# A minibinder against an integron-associated effector binding protein

The starting design was an 80-residue minibinder that lay with its first helix against an integron-associated effector binding protein domain-containing protein from Eubacteriales.

Target sequence: MMFVEKNSTEIIVIDREIKVVGLSLQKSGLPISFASLGKLWDIYGETYRGSVKNAETPVVEYAVCLNKTPDYIAGCGVTEIDKVEKDCLSFIIPLGKYIKDTFNAETFEQLTGEVRGKRNVKAWAKKNKVNINGQFTIEVYPREDFEKGNFQMYTLTPVKE

Starting design: MSEWVLRAITEEGEVKEFFVDAENGTYEEFDQAFFKLNLLGNSGADTVIFTPDGNEFPFLEGESALEALDRLVAEAEEMR

The two are predicted to dock like this:
Amino acid sequence: MMFVEKNSTEIIVIDREIKVVGLSLQKSGLPISFASLGKLWDIYGETYRGSVKNAETPVVEYAVCLNKTPDYIAGCGVTEIDKVEKDCLSFIIPLGKYIKDTFNAETFEQLTGEVRGKRNVKAWAKKNKVNINGQFTIEVYPREDFEKGNFQMYTLTPVKE
Amino acid sequence: MSEWVLRAITEEGEVKEFFVDAENGTYEEFDQAFFKLNLLGNSGADTVIFTPDGNEFPFLEGESALEALDRLVAEAEEMR
């Protein structure tokens, strides 16, 4: 009966590039759909998690939604982008201003399956007179919170300046 | 005529449309169309959904694909 809940929306500044390597939905052969996203994360978890070269410590997992391609990349932060596996892509999250939406859920499956369909920052941006850069959206999964049974994640929507 | 139409109009004015057969289409086909509409909405596009009868309904924040489909079917029935 519990659902994904949005806790807060705020503007933050990311002051460093964030390098991501992960499994691409398009390259996975799965249908381009919401139902495929959980399966993509399962494949990432079974094949790549724990073996991505130069993975950051502590591990933070990211999804990169390439809104117009379209594609979805499920992966983790890395200290350097090096050799990228065949079905994987790399992405560099640029520094700058982002709209940060924080969500909580009771399970990881709720986060990976439901937040994406329930997230829309457009109304908030219009009300606050903020211009969205619509090229991509980021999902951030801090792994430390998951091991404590607290399933929180954030989305980051870049702002035009 | 017997299709759901999921439409996005980008900030640049480009129209993107996704069609789902209302009689023979599957939920999985709706989910694929709904996913693409969602991503375009995230990009700043104006989004809207048309029933097979041509009635216009909004894309709503916070709905799953299943919740959206259930709402649209119910609202389309009320319009008849």

That helix presented Asp31, Gln32, Phe34 and Phe35 to the target's Pro31–Leu37 stretch, while binder loops reached several target lysines. All structures and binding effects here are model predictions, not experimental findings. Each design was compared with its parent, the best design so far.

## The first helix and the flanking loops

Phe35Ile+Glu61Val changed binder Phe35, which packed against the target's Leu25, Ile32, Ser33, Phe34 and Leu37, and Glu61, which lay against target Asn120. The predicted result was a large loss of binding relative to the parent. No reliable pose emerged. Isoleucine may be too short to fill the ring's largely hydrophobic site, though either edit could be responsible.

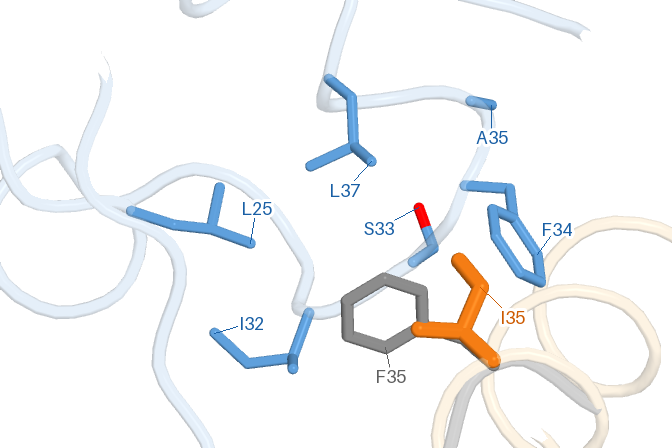
Phe35Ile overlaid on the parent's pose near target Leu25, Ile32, Phe34 and Leu37, with the old side chain gray, the new one orange and target residues blue. The close-ups each come from a single predicted structure, whose polar contacts are dashed; a bond that most other predictions lack is treated as absent in the text.

Glu11Arg+Phe35His replaced the same ring, along with the glutamate that formed a salt bridge to target Lys160. The binder was predicted to hold on far more loosely than the parent, and its placement was uncertain. Histidine is smaller and more polar than phenylalanine, and arginine might repel the lysine.

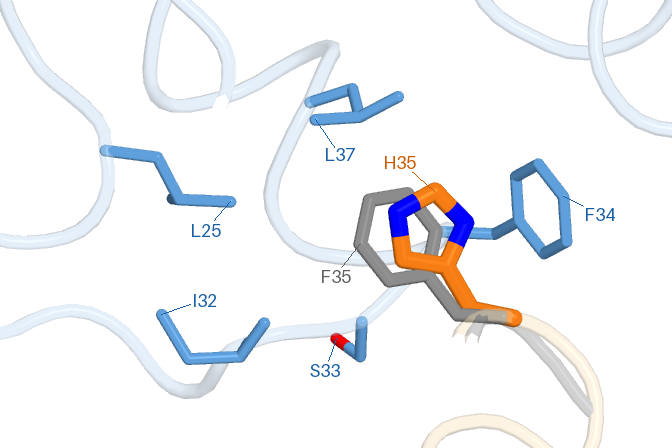
Phe35His overlaid on the parent's pose beside target Leu25, Ile32, Phe34 and Leu37.

Asp31Met+Gly62Asp altered Gly62, which grazed target Gly117 and Lys118, and Asp31, which packed on target Phe34 and hydrogen-bonded to the backbone of target Phe34 and Ala35. The modelled interaction lost much of the parent's strength, leaving no dependable pose. Those target residues begin a helix, where exposed backbone NH groups welcome a carboxylate. Methionine probably could not fill that role.

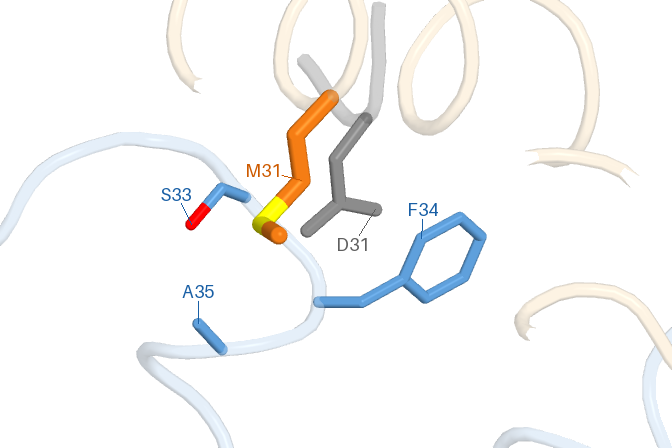
Asp31Met beside target Ser33, Phe34 and Ala35.

Phe19Arg+Leu39Met changed a strand residue with no steady target contact and a leucine resting on target Asn67. Predicted binding was on a par with the parent, which was retained. Met39 reached target Cys65, Asn67 and Pro70, binder Asn42 settled against Asn67, and Arg19 stayed out of the interface. More contacts did not add up to a better design.

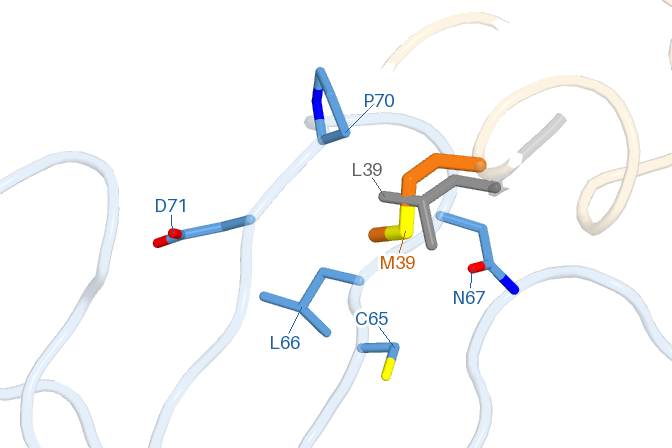
Leu39Met near target Cys65, Asn67 and Pro70.

Gln32Trp+Glu61Phe put aromatic rings in place of Gln32, which packed on target Pro31 and Ser33, and Glu61, the neighbour of target Asn120. The predicted hold was much looser than the parent's, with no well-defined complex. Bulky rings may have crowded these partly polar surfaces.

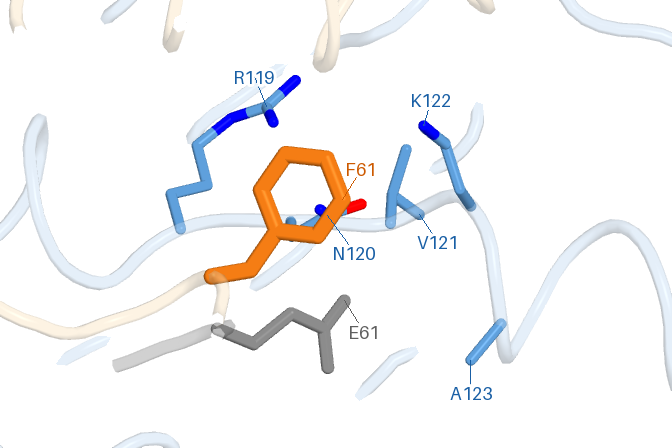
Glu61Phe overlaid on the parent's pose along target Arg119 to Ala123.

## The helix face at target Phe34

Phe35Val+Glu67Lys replaced the ring in the target's hydrophobic patch and a second-helix glutamate that brushed target Lys118. The computed interaction weakened sharply against the parent, and the binder could not be placed with confidence. Valine would probably underfill the patch, while the new lysine could add repulsion.

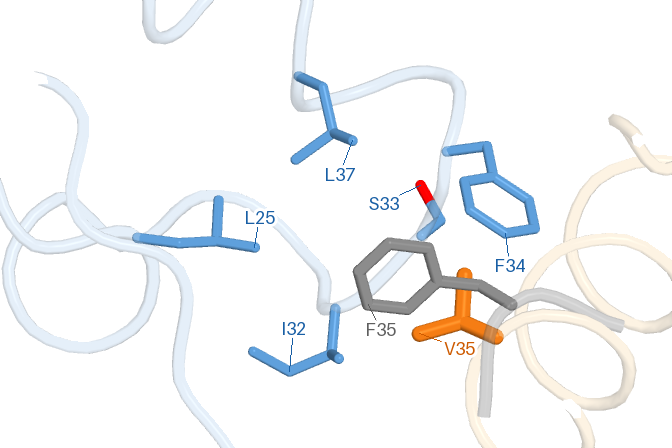
Phe35Val among target Leu25, Ile32, Ser33, Phe34 and Leu37.

Phe35Arg+Leu39Thr changed that ring together with the leucine on target Asn67, one helical turn away. The prediction was a large loss relative to the parent, without a trustworthy pose. Burying arginine's charge is likely to be costly, and threonine is a poor helix former.

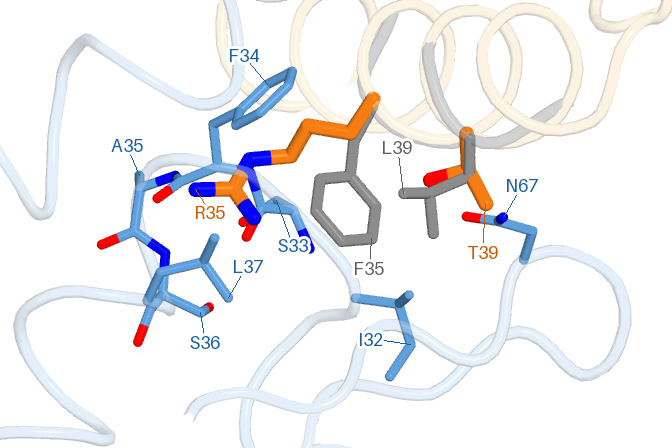
Phe35Arg+Leu39Thr overlaid on the parent's pose near target Ile32 to Leu37 and Asn67.

Asp31Glu+Phe35Asp edited both the aspartate bonded to the target's backbone and the ring beside target Leu37. The binder was expected to hold far more loosely than the parent, and no convincing arrangement was found. Asp35 would bring charge into a greasy site, and the longer Glu31 might overshoot the backbone groups.

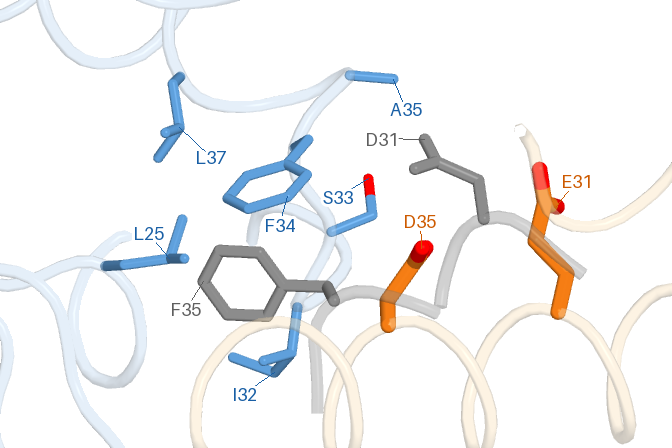
Asp31Glu+Phe35Asp near target Leu25, Ile32, Phe34, Ala35 and Leu37.

## Polar contacts around the helix

Glu11Asp+Glu61His shortened the salt-bridge partner of target Lys160 and replaced the glutamate against target Asn120. The modelled interaction lost strength against the parent. His61 still packed on Asn120, but Asp11 made no lasting contact, suggesting that the shorter acid could not reach the lysine.

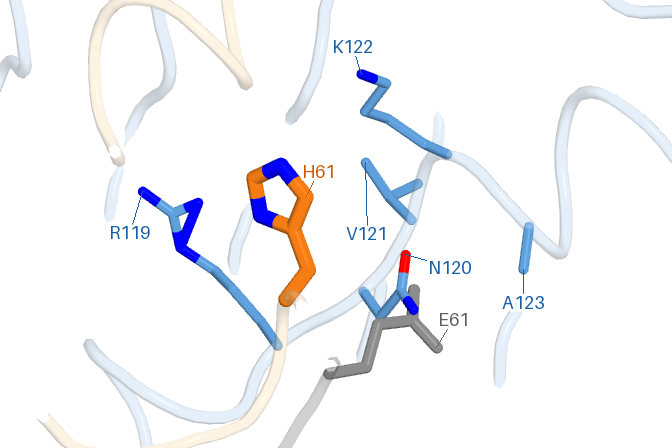
Glu61His beside target Arg119 to Ala123.

Asp31Ala+Asn42Ala trimmed the backbone-bonding aspartate and an asparagine that lightly touched target Asn67, Arg119, Ile132, Gly134 and Thr137. Predicted binding fell below the parent's. Both alanines only skimmed the target, and binder Glu61 left Asn120. Binder Glu28 gained packing on target Pro31 and a hydrogen bond to Ser33, and binder Ala65 met target Phe34, but these apparently did not make up for the lost contacts.

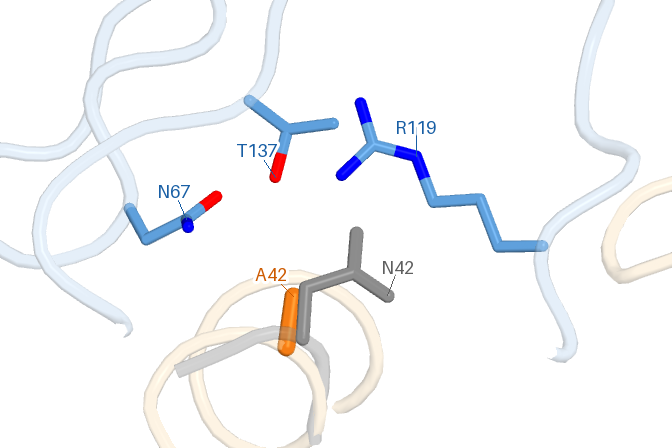
Asn42Ala near target Asn67, Arg119 and Thr137.

Glu12Val+Asn38Gln changed a glutamate paired with target Lys68 and an asparagine packed on target Phe34. The binder was predicted to hold on more loosely than the parent. Gln38 kept its packing, whereas Val12 had no steady partner, making the missing salt bridge the likelier cause.

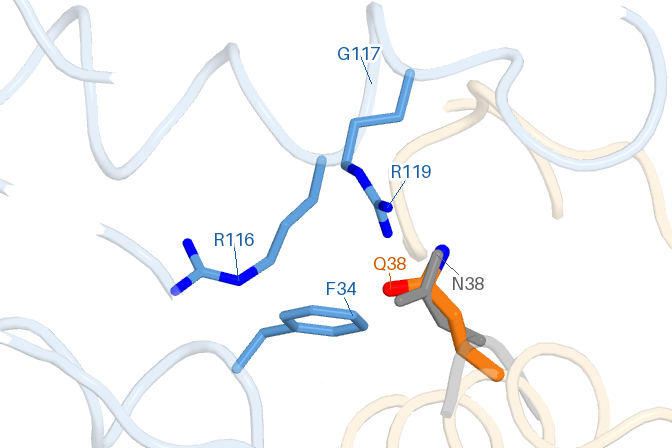
Asn38Gln near target Phe34, Arg116, Gly117 and Arg119.

## From the hydrophobic patch to target Asn67

Phe35Tyr+Leu39Ala added a hydroxyl to the ring in the hydrophobic patch and shortened the leucine on target Asn67. The modelled interaction gained greatly in strength, and this design became the parent. Tyr35 kept target Ile32, Ser33, Phe34 and Leu37, trading Leu25 for Pro70. Ala39 touched target Asn67 and Pro70, and binder Asp31 added packing on target Ser33. The smaller alanine may have made room for the longer aromatic side chain, but neither edit was tested alone.

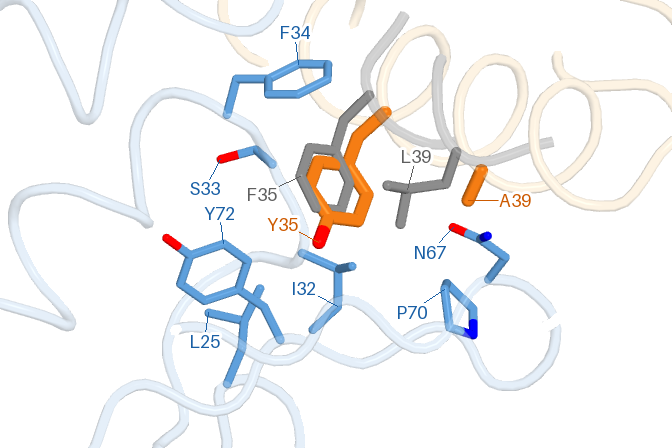
Phe35Tyr+Leu39Ala among target Leu25, Ile32, Phe34, Asn67, Pro70 and Tyr72.

Asp31Phe+Glu63Asn replaced the aspartate, still bonded to the backbone of target Phe34 and Ala35, and a loop glutamate that grazed target Gly117. Predicted binding dropped far below the new parent's, and the pose became unreliable. Phenylalanine cannot accept those hydrogen bonds, and its bulk may also have obstructed the approach.

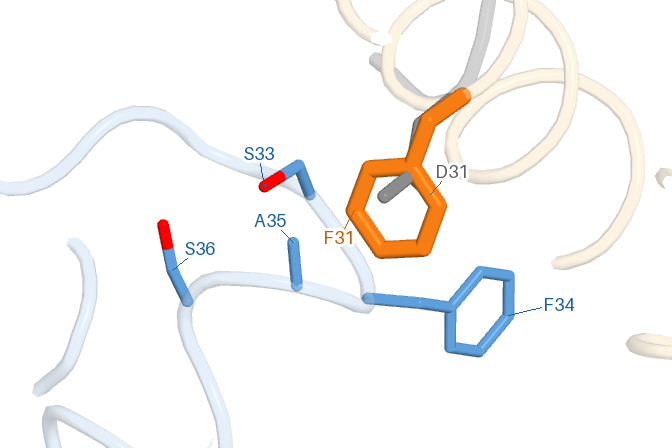
Asp31Phe overlaid on the parent's pose beside target Ser33 to Ser36.

Ala39Glu+Glu61Arg changed the alanine against target Asn67 and Pro70, and Glu61, which in this parent packed along target Asn120 to Lys122 and hydrogen-bonded to the backbone of Val121 and Lys122. The expected hold was much looser than the parent's, with no settled pose. Arginine would probably forfeit those bonds, and a charge at position 39 might be poorly accommodated.

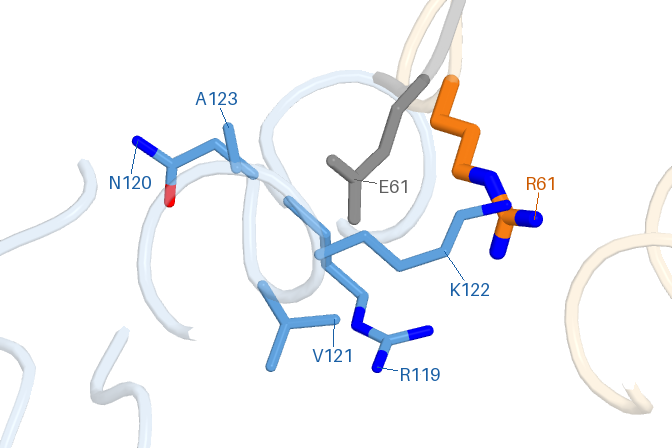
Glu61Arg overlaid on the parent's pose along target Arg119 to Ala123.

## The edges of the first helix and the second helix

Asn42Phe+Ala65Pro replaced an asparagine now packed on target Asn67 and an alanine with no steady target contact. The computed interaction gained strength, and both edits were carried into the next parent. Phe42 spanned target Asn67, Val121, Lys122, Gly134 and Thr157, while Pro65 met target Phe34. Binder Glu12 regained its salt bridge to target Lys68, and binder Lys36 packed on target Ile32. The ring plausibly filled unused space, and proline may have steadied the start of the second helix, so the credit cannot be divided.

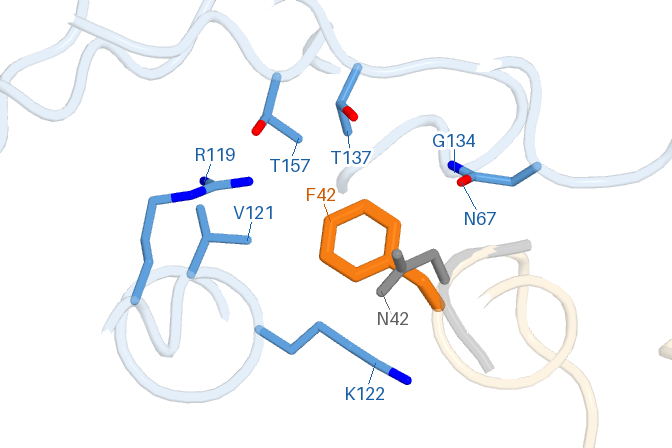
Asn42Phe among target Asn67, Val121, Lys122, Gly134 and Thr157.

Glu63Asp+Leu66Ile altered a glutamate without a steady partner and a leucine on target Phe34. Predicted binding was about level with the parent, which stayed in place. Ile66 kept the packing and Asp63 only brushed target Gly117, as might be expected of conservative swaps.

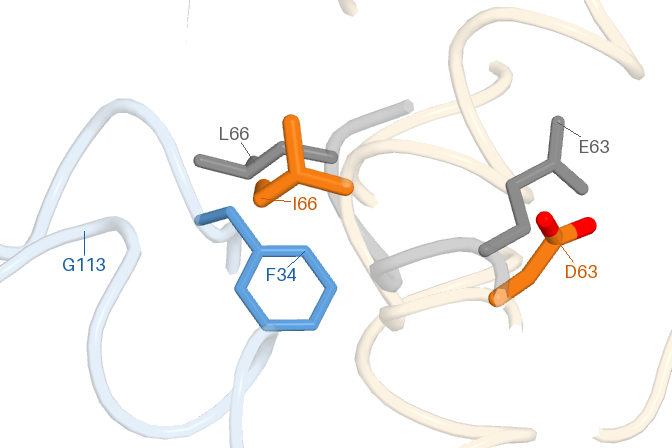
Glu63Asp+Leu66Ile near target Phe34 and Gly113.

Lys36Leu+Leu69Tyr changed the lysine on target Ile32 and a leucine in slight contact with target Phe34. The binder was predicted to hold far more loosely than the parent and had no credible pose. The earlier contacts do not explain so large a drop.

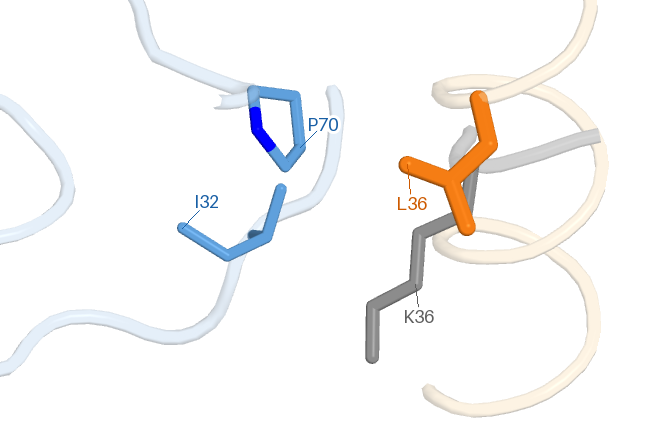
Lys36Leu beside target Ile32 and Pro70.

Tyr35Lys+Ser43Glu replaced the tyrosine in the hydrophobic patch and a serine against target Lys68. The modelled interaction lost a great deal of strength against the parent, and the binder's position was unresolved. Exchanging the ring for a charged chain probably cost more than any attraction between Glu43 and Lys68 could repay.

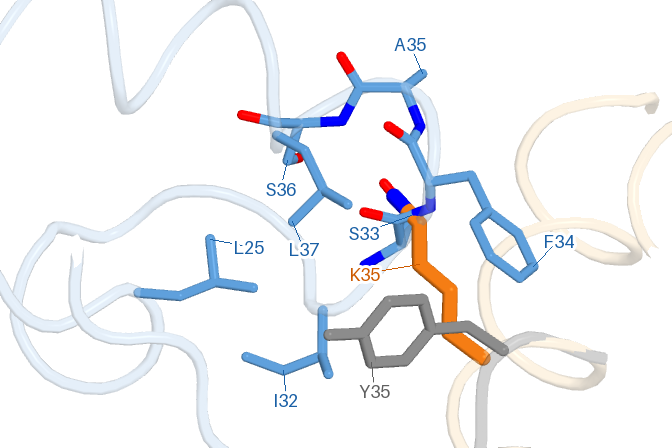
Tyr35Lys overlaid on the parent's pose near target Leu25 and Ile32 to Leu37.

## What the target wants from a binder

The best design carried Phe35Tyr+Leu39Ala+Asn42Phe+Ala65Pro. It had a confidently modelled interface and was predicted to bind far better than the starting design.

Final design: MSEWVLRAITEEGEVKEFFVDAENGTYEEFDQAFYKLNALGFSGADTVIFTPDGNEFPFLEGESPLEALDRLVAEAEEMR

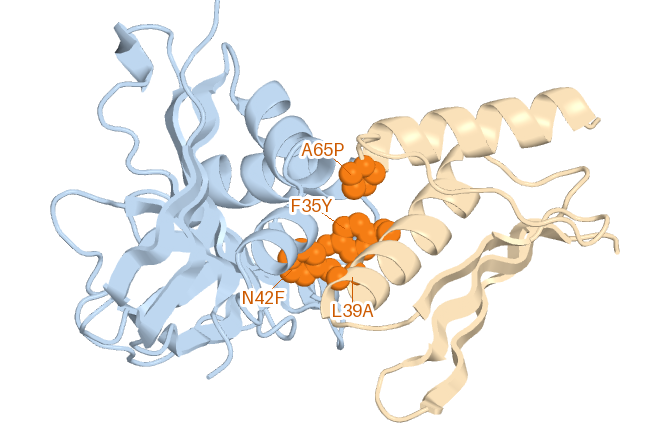
The final complex, with the target pale blue, the binder pale orange and side chains that differ from the start as orange spheres.

The predictions favor a helix that places a large aromatic ring at binder position 35 against the target's Ile32, Phe34 and Leu37, best as tyrosine with a small alanine at 39. They favor aspartate at binder position 31 to meet the backbone of target Phe34 and Ala35. They also favor phenylalanine at 42, reaching from target Asn67 to Val121, together with proline at 65. Binder Phe34, Pro65 and a leucine or isoleucine at 66 surround the target's Phe34, while glutamate at 12 suits target Lys68.

The choices to avoid, on these predictions, are aliphatic, small polar or charged side chains at binder position 35, replacing Asp31, and removing the acid at 12. Every design that replaced Glu61 also fared worse, although it was not a steady contact in the final complex. All edits came in pairs, so these preferences remain inferences about individual positions.